Changes to a minibinder against a BFN domain-containing protein

Our target was a BFN domain-containing protein from Bacteria candidate phyla, with this sequence: MLEVFVNAVIEDQQWHTYVVLLKEKFGERTLPIWIGESEAMAIALTLEGVSPKRPLTHDLLKSVLDAFQAKVSKIGIVDLKDETYYAKIFVEVDSKVYAIDARPSDSIALALRTRSTIWVQDRIMNQNGIVLQGDKTIDELKRRLRNTKPESFGEVDFGK

The starting minibinder had this sequence: MEIIIDVERDEDGAATITVSADGIMTEEDIERAGDILAARLPKPQARPAKILFKEYLRELNRQ

This is the structural model for those sequences.
Amino acid sequence: MLEVFVNAVIEDQQWHTYVVLLKEKFGERTLPIWIGESEAMAIALTLEGVSPKRPLTHDLLKSVLDAFQAKVSKIGIVDLKDETYYAKIFVEVDSKVYAIDARPSDSIALALRTRSTIWVQDRIMNQNGIVLQGDKTIDELKRRLRNTKPESFGEVDFGK
Amino acid sequence: MEIIIDVERDEDGAATITVSADGIMTEEDIERAGDILAARLPKPQARPAKILFKEYLRELNRQ
Repeated sequence: MLEVFVNAVIEDQQWHTYVVLLKEKFGERTLPIWIGESEAMAIALTLEGVSPKRPLTHDLLKSVLDAFQAKVSKIGIVDLKDETYYAKIFVEVDSKVYAIDARPSDSIALALRTRSTIWVQDRIMNQNGIVLQGDKTIDELKRRLRNTKPESFGEVDFGK
Repeated sequence: MEIIIDVERDEDGAATITVSADGIMTEEDIERAGDILAARLPKPQARPAKILFKEYLRELNRQ
């Protein structure tokens, strides 16, 4: 698995949808994952260092784990089936490790609250990771593309 | 206004997206560019990538 960190949570205001951005710790790829609004808020508040007046659901979950002396060692995004990502929370209790099935959003929110590491299976990042980059000018990009045959690369597209 | 979008995919399916624009993009320009990108990507990747890409374009406007 590849270690990642939460780079940001972004909202598409048109559709009221939320995406968490998981960026490689030692790389340039980003994995964007759709999440629900409440989970997005939980993640965003933790990224900003905001402590709400009442505990959120993930704060309650952390408190329950603490009460049973259960340590979250890491979480992993481990599978993609039918456009749905699957996660596991790895919990250590009395020197035994348990892998608990969970949604990516809940696993990420818990990892941030417990300061646990976040991991993504190599094949998931390899197949679904994105590298975004900008060029300084249109002319520089056109010059680079002129030297590259379309059949040797992905699609070349021009917009207005 | 001209926006150039280059999408390269490796053998595993990962996408490298390169973009340049010759001015400040409106929200309508950004939405259209996002649709163009999404059409170049497979279904599981397309919609989350569009959202990420639109935010990246807004950041480019601020530079």

All the structures and binding outcomes here were computed predictions, and none was measured.

Trial 1 was p.Pro48Ile, in the binder's second helix, where the proline rested against target Pro32. The change was worth a look, because it severely impaired predicted binding. The variant could not be placed reliably on the target, so there were no contacts to explain the loss.

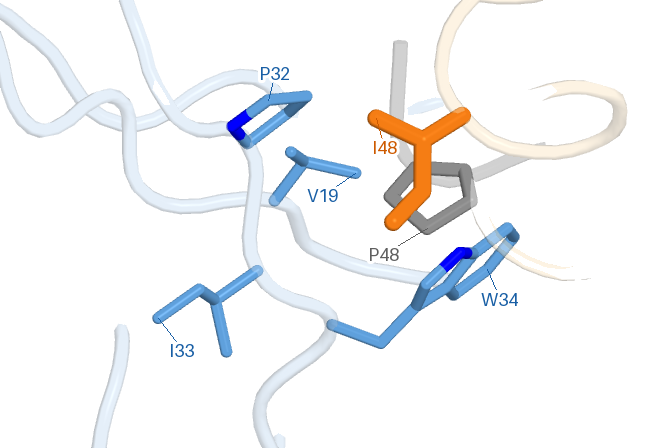
Here is p.Pro48Ile, with the old side chain in gray, the new one in orange, and target Val19, Pro32, Ile33 and Trp34 in blue. Each close-up shows one of several predicted models, with close polar atoms joined by dashes; some don't hold up in repeat predictions, and the text doesn't count them.

Trial 2, p.Tyr56Leu, lay further along that helix. The tyrosine covered target Leu132, Gln133 and Gly134 and hydrogen-bonded to the Gly134 backbone. The variant lost predicted affinity, and its position on the target was uncertain. Leucine is shorter and has no hydroxyl, so it probably could not replace the tyrosine's reach or its bond.

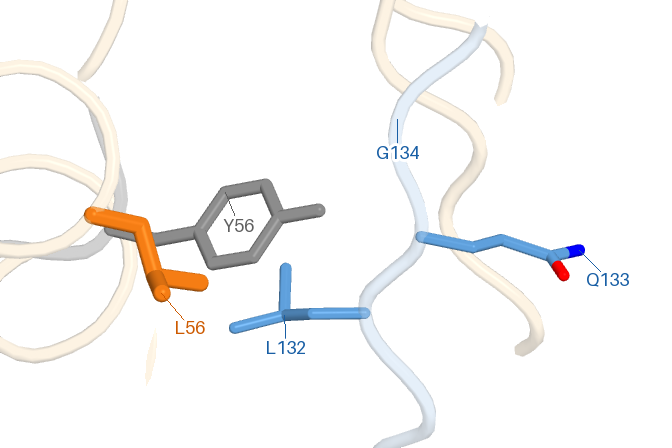
This is p.Tyr56Leu, overlaid on the earlier design's pose, beside target Leu132, Gln133 and Gly134.

Trial 3 was p.Asp12Ala + p.Pro44Glu. Binder Asp12, in a loop, only grazed target Asn126, while Pro44, in the second helix, leaned on target Glu83. The outcome was a modelled complex of about the same stability. Ala12 remained peripheral, and Glu44 kept the Glu83 contact despite bringing like charges together. Neither original side chain seemed essential, but as with every tie, the changes were not carried forward.

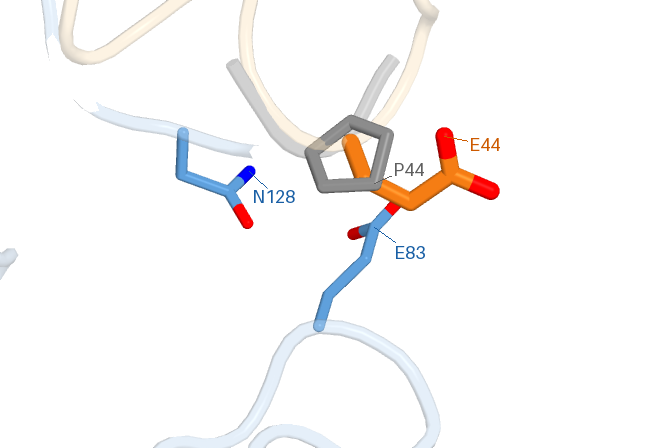
We see p.Pro44Glu with target Glu83 and Asn128.

Trial 4 was p.Glu8Met + p.Glu55Arg. Glu8, in the binder's first strand, had no steady partner, and Glu55, in its second helix, touched target Ile10. Predicted binding strength seemed level with the running best. Met8 just brushed target Ser152, and Arg55 still met Ile10, suggesting that this contact used the side chain's carbon stem more than its charge.

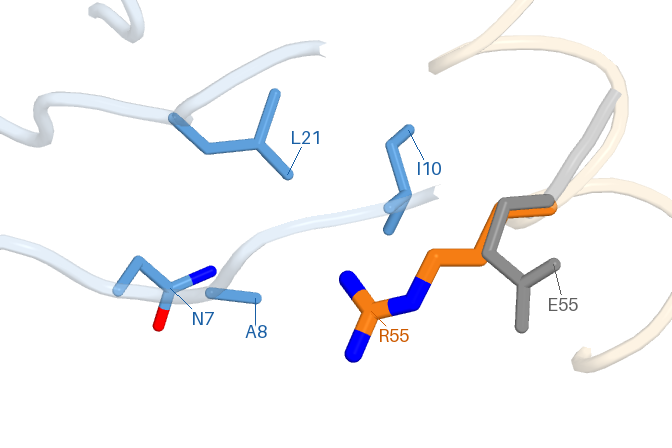
This view shows p.Glu55Arg with target Asn7, Ala8, Ile10 and Leu21.

Trial 5, p.Ala21Val, enlarged a residue in the binder's second strand that scarcely reached target Ile138. It was of interest because it did not move predicted binding. Valine only skimmed target Asp135, and neighbouring binder Ser20 lost its hydrogen bond to the backbone of target Thr137. The extra bulk apparently found little to grip.

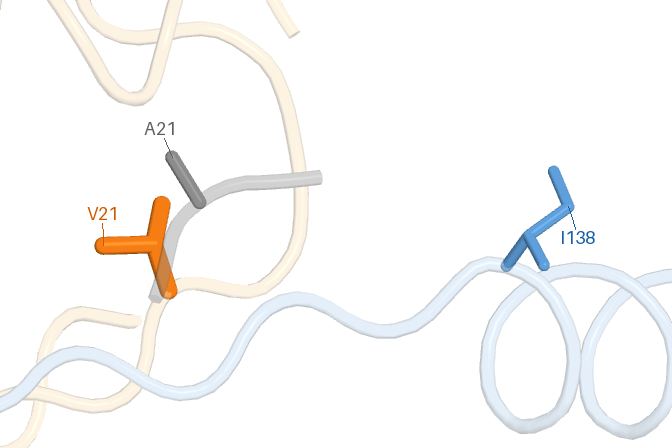
Here p.Ala21Val appears beside target Ile138.

Trial 6 was p.Glu2Gln + p.Ile3Val, both in the binder's first strand. Glu2 lay against target Ile138 and formed a salt bridge with Lys142, while Ile3 lightly touched target Ile138 and Phe158. The variant kept its predicted affinity. Gln2 stayed on Ile138 and hydrogen-bonded to Lys142, and Val3 met Phe158 and made a backbone hydrogen bond with target Val156. These contacts may have made up for the salt bridge.

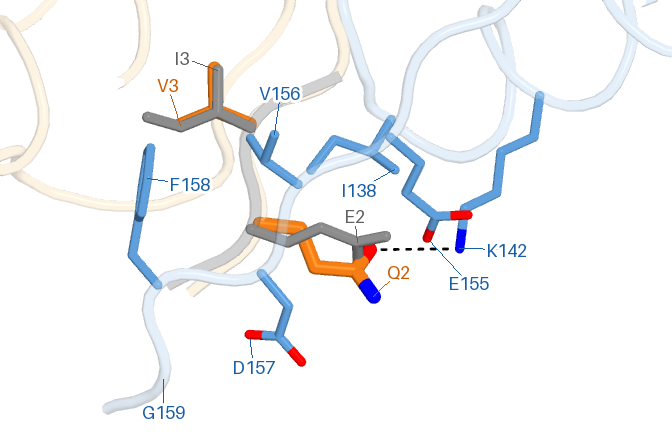
We see p.Glu2Gln + p.Ile3Val near target Ile138, Lys142, Val156 and Phe158.

Trial 7 was p.Ile51Tyr, in the second helix, where the isoleucine nestled among target Ile10, Asp12 and Val19. The predicted outcome was a less stable complex. No dependable bound arrangement emerged, but a long ring with a polar tip may have fitted poorly on this largely aliphatic patch.

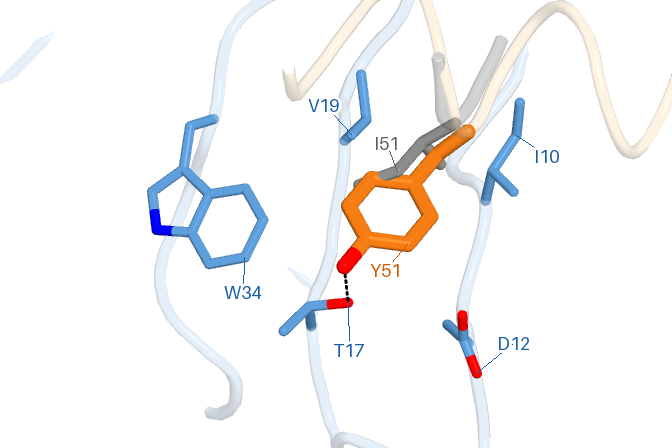
This is p.Ile51Tyr among target Ile10, Asp12, Thr17, Val19 and Trp34.

Trial 8 was p.Val7Ile + p.Thr18Ser. Val7, in the binder's first strand, made no lasting contact. Thr18, in the second, hydrogen-bonded to target Gln133 and pressed against both it and Leu141. Computed binding strength seemed on a par with the running best. Ile7 grazed target Ser152, while Ser18 gave up the packing, kept the Gln133 bond and added a bond to target Arg144, perhaps an even trade.

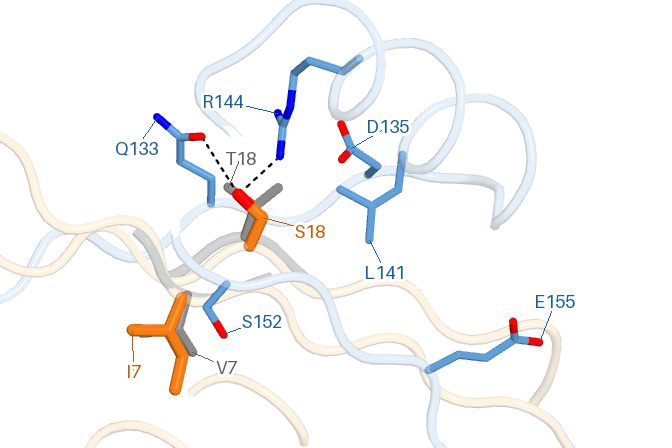
Here is p.Val7Ile + p.Thr18Ser with target Gln133, Leu141, Arg144 and Ser152.

Trial 9 was p.Asp22Leu + p.Leu52Pro. Binder Asp22 touched target Ile138 from a loop, and Leu52 reached target Leu21 and Leu132 from the second helix. The pair deserved a look, because it greatly impaired predicted binding. The binder had no reliable placement. Proline within a helix breaks backbone hydrogen bonding, making it the likelier cause, though neither change was tried alone.

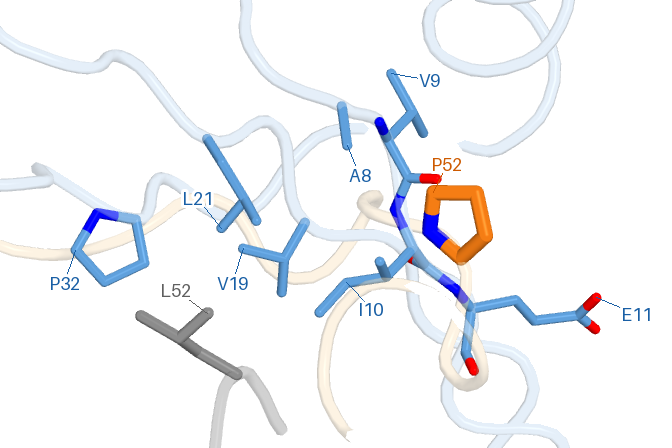
This overlay on the earlier design's pose shows p.Leu52Pro near target Ile10, Val19, Leu21 and Pro32.

Trial 10 was p.Ile5Gly + p.Tyr56Asn. Ile5, in the binder's first strand, hardly met target Val156, whereas Tyr56 lay along target Leu132 to Gly134. The variant lost a great deal of predicted affinity and could not be positioned with confidence. Glycine may have loosened the strand, and asparagine removed the aromatic ring, but this trial could not separate the effects.

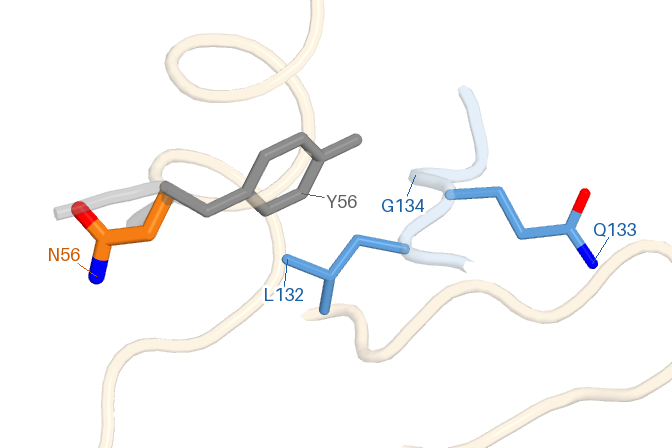
We see p.Tyr56Asn from this pair, laid onto the earlier design's pose, with target Leu132, Gln133 and Gly134.

Trial 11 was p.Tyr56Asn alone, replacing that same ring and the hydroxyl that bonded to target Gly134. The outcome was a greatly destabilized complex in the prediction, again with no trustworthy placement. So this change was enough for a large loss. Asparagine fared worse than leucine, plausibly because it lacked hydrophobic surface as well as reach.

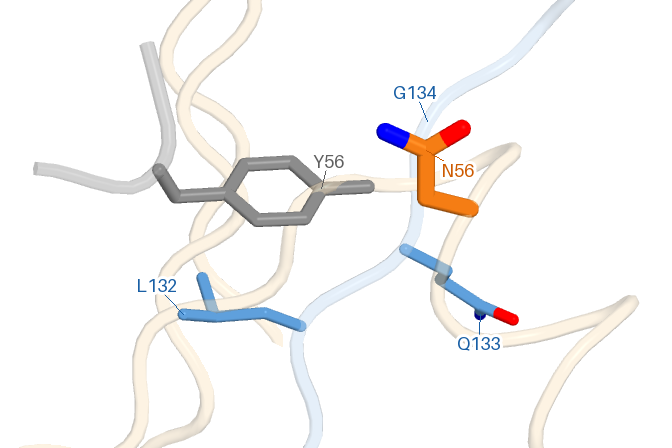
Here p.Tyr56Asn alone is laid onto the earlier design's pose, beside target Leu132, Gln133 and Gly134.

Trial 12 was p.Thr16Leu + p.Leu52Val. Thr16, in the binder's second strand, sat against target Val131, and binder Leu52 against target Leu21 and Leu132. Predicted binding strength seemed far lower than for the running best, which was still the starting design. The bound position was unclear. Valine is shorter than leucine and less suited to a helix, which could explain the loss, although Leu16 may have contributed.

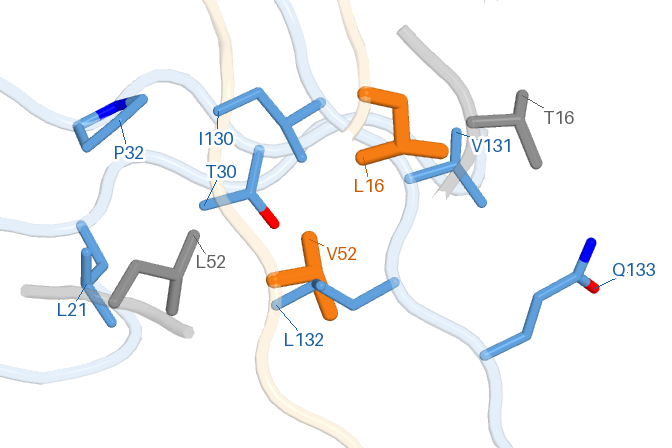
This is p.Thr16Leu + p.Leu52Val, overlaid on the earlier design's pose, with target Leu21, Pro32, Val131 and Leu132.

Trial 13 was p.Ser20Ala + p.Pro48Ile. Ser20, in the binder's second strand, hydrogen-bonded to the backbone of target Thr137 and Ile138 and touched Ile138 and Leu141. Binder Pro48 rested on target Pro32. This pair was worth a look, because it greatly improved predicted binding, and it became the running best.

Ala20 gave up the hydrogen bonds but stayed against Ile138 and Leu141, nonpolar neighbours that suit a methyl group. Ile48 spread across target Val19, Pro32, Ile33 and Trp34, while binder Lys54 lost its salt bridge to target Asp12. Broader hydrophobic burial probably helped. Remember, though, that p.Pro48Ile alone had fared far worse than the start. Perhaps alanine let the binder settle in a way that accommodated isoleucine, but p.Ser20Ala was never tried alone, so we could not divide the credit.

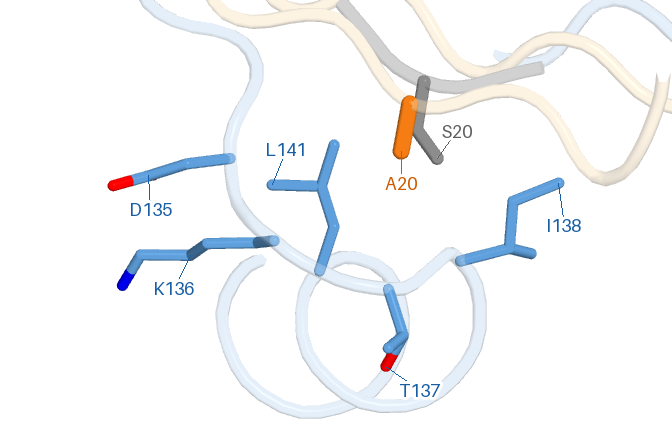
We see p.Ser20Ala with target Asp135, Thr137, Ile138 and Leu141.

Trial 14, built on that design, was p.Val19Ser + p.Tyr56Leu. Binder Val19, in the second strand, paired its backbone with target Gln133, and Tyr56 still bonded to target Gly134. The variant lost much of its predicted affinity. Ser19 made backbone bonds to target Gln133 and Asp135, and Leu56 covered Leu132 to Gly134 without the hydrogen bond. Binder Ile48, Ile51 and Leu52 lost touch with target Ile33, Val19 and Ile130 respectively, so one or both changes may have shifted the helix.

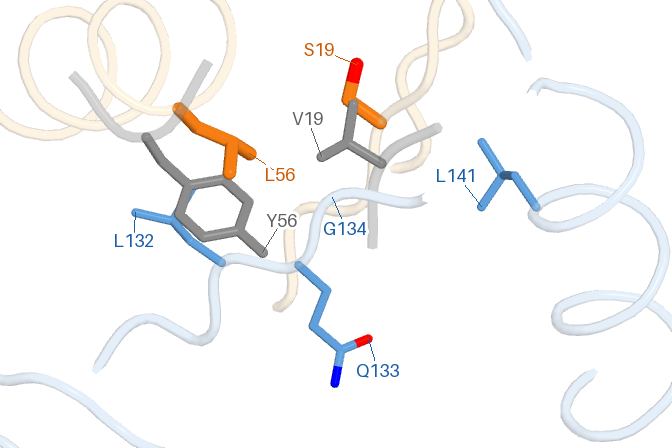
Here is p.Val19Ser + p.Tyr56Leu with target Leu132, Gln133, Gly134 and Leu141.

Trial 15 was p.Ala14Pro + p.Ile36Thr. Ala14, in the binder's second strand, made a backbone hydrogen bond with target Asn126, and Ile36, in its first helix, touched target Val156. The outcome left the predicted stability of the complex essentially unchanged. Thr36 kept its contact. Pro14, having no amide hydrogen, lost the bond but settled against target Arg29 and Gly129, which may have compensated.

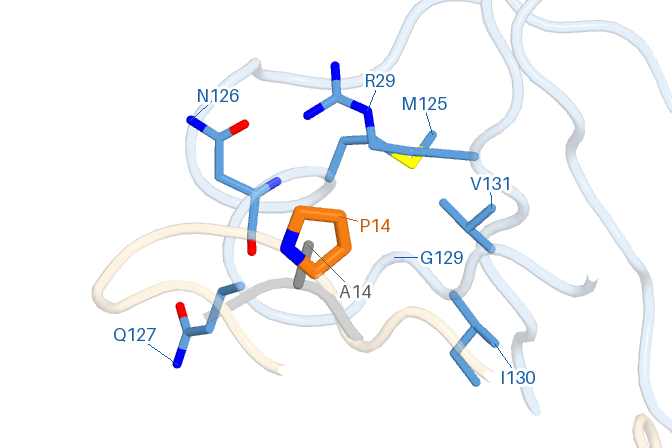
This view shows p.Ala14Pro near target Arg29, Asn126, Gly129 and Val131.

Trial 16, p.Gln45Asn, shortened a residue in the second helix that only brushed target Asn128. Predicted binding strength seemed lower than for the running best. Asn45 brushed the same residue, and elsewhere binder Arg47 even gained contacts with target Trp15 and Thr17. The contacts did not explain this loss.

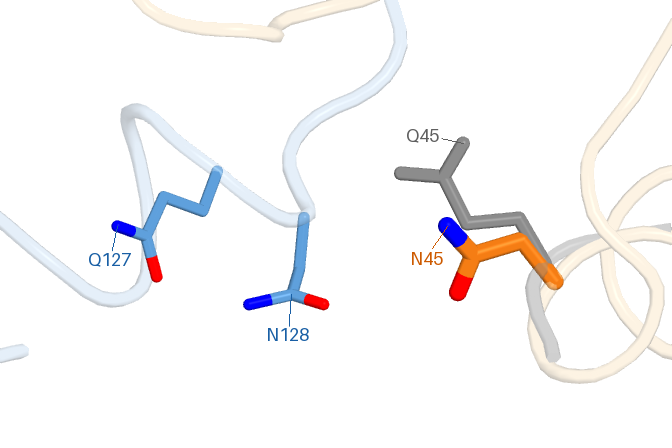
We see p.Gln45Asn beside target Gln127 and Asn128.

Trial 17 was p.Asp12Asn + p.Ala14Leu. Binder Asp12 by now rested on target Asn126, the residue to which Ala14 made its backbone bond. The pair merited a look, because it improved predicted binding, and both changes joined the running best. Asn12 stayed on Asn126, while Leu14 kept the backbone bond and reached target Arg29, Gly129 and Val131. Unlike proline, leucine added packing without giving up the bond. That was a plausible reason for the gain, although removing the charge at binder position 12 may also have helped.

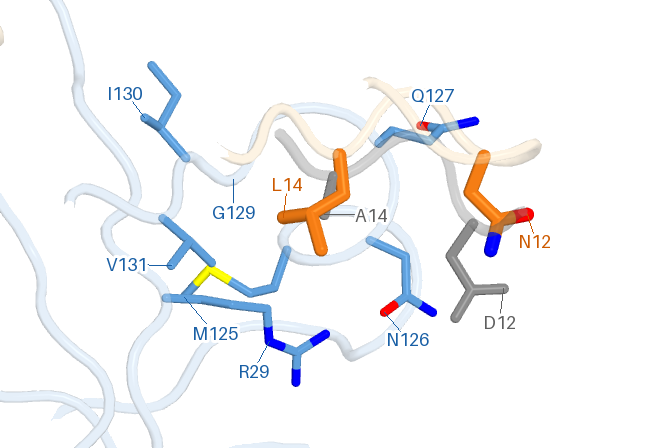
Here is p.Asp12Asn + p.Ala14Leu with target Arg29, Asn126, Gly129 and Val131.

Trial 18 was p.Leu52Met, where the helix leucine now touched target Leu21, Ile130 and Leu132. The predicted outcome was a more stable complex, and this became the running best. Methionine kept those partners and added target Thr30 and Pro32, while binder Ile17 gained contact with Ile130. The longer, flexible side chain probably filled this mostly hydrophobic hollow more fully while still suiting a helix.

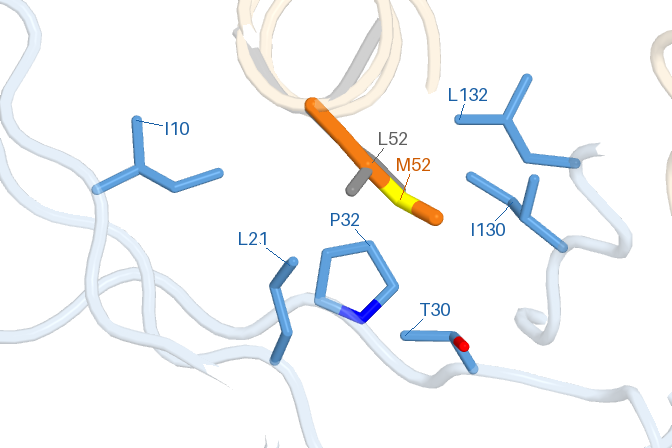
This is p.Leu52Met among target Leu21, Thr30, Pro32, Ile130 and Leu132.

Trial 19 was p.Glu2Gln + p.Ile5Val, in the binder's first strand. Glu2 touched target Ile138 and bridged to Lys142, but also lay near the like charge of target Glu155. Ile5 paired its backbone with target Gly154. The variant kept its predicted affinity and was not carried forward. Gln2 retained only the Ile138 contact, and Val5 had no steady partner. Relief from repulsion may have offset the lost bonds.

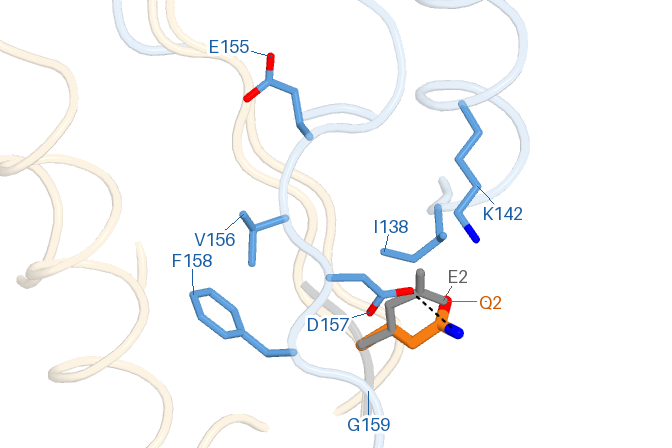
We see p.Glu2Gln near target Ile138, Lys142 and Glu155.

The best design overall was therefore the one from trial 18, carrying p.Asp12Asn + p.Ala14Leu + p.Ser20Ala + p.Pro48Ile + p.Leu52Met. It was predicted to bind far better than the start, with a confidently modelled interface. Its sequence was: MEIIIDVERDENGLATITVAADGIMTEEDIERAGDILAARLPKPQARIAKIMFKEYLRELNRQ

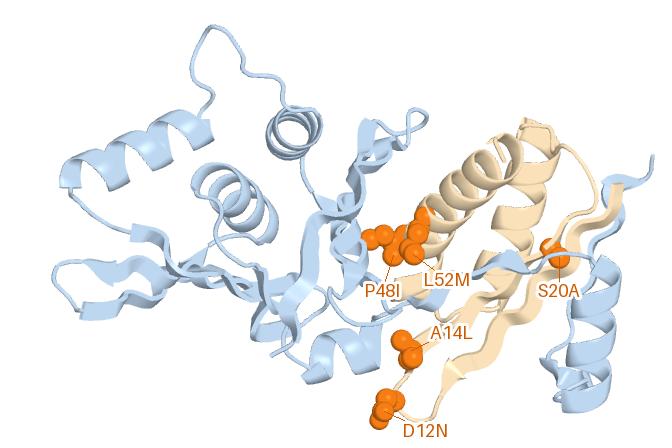
This is the whole final complex, with the target in pale blue, the binder in pale orange, and the side chains that differ from the start as orange spheres.

So what did this target want from a binder? Along the binder's second helix, the predictions favored well-fitted hydrophobic side chains: isoleucine at 51 against target Ile10 and Val19, methionine at 52 among target Leu21, Pro32 and Leu132, and tyrosine at 56, with its hydroxyl reaching the target's Gly134 backbone. They favored isoleucine at 48, over target Pro32 to Trp34, only together with a small, nonpolar alanine at 20, facing target Ile138 and Leu141.

They also favored a second strand whose backbone paired with target Gly129 to Asp135, with leucine at binder position 14, accompanied by asparagine at 12, adding packing while keeping the bond to target Asn126. The first strand paired with the target's C-terminal stretch and tolerated several substitutions, as did binder positions 18, 21, 36, 44 and 55. The predictions argued against leucine or asparagine at 56, tyrosine at 51, asparagine at 45, isoleucine at 48 while serine remained at 20, and, on the evidence of paired changes only, proline or valine at 52.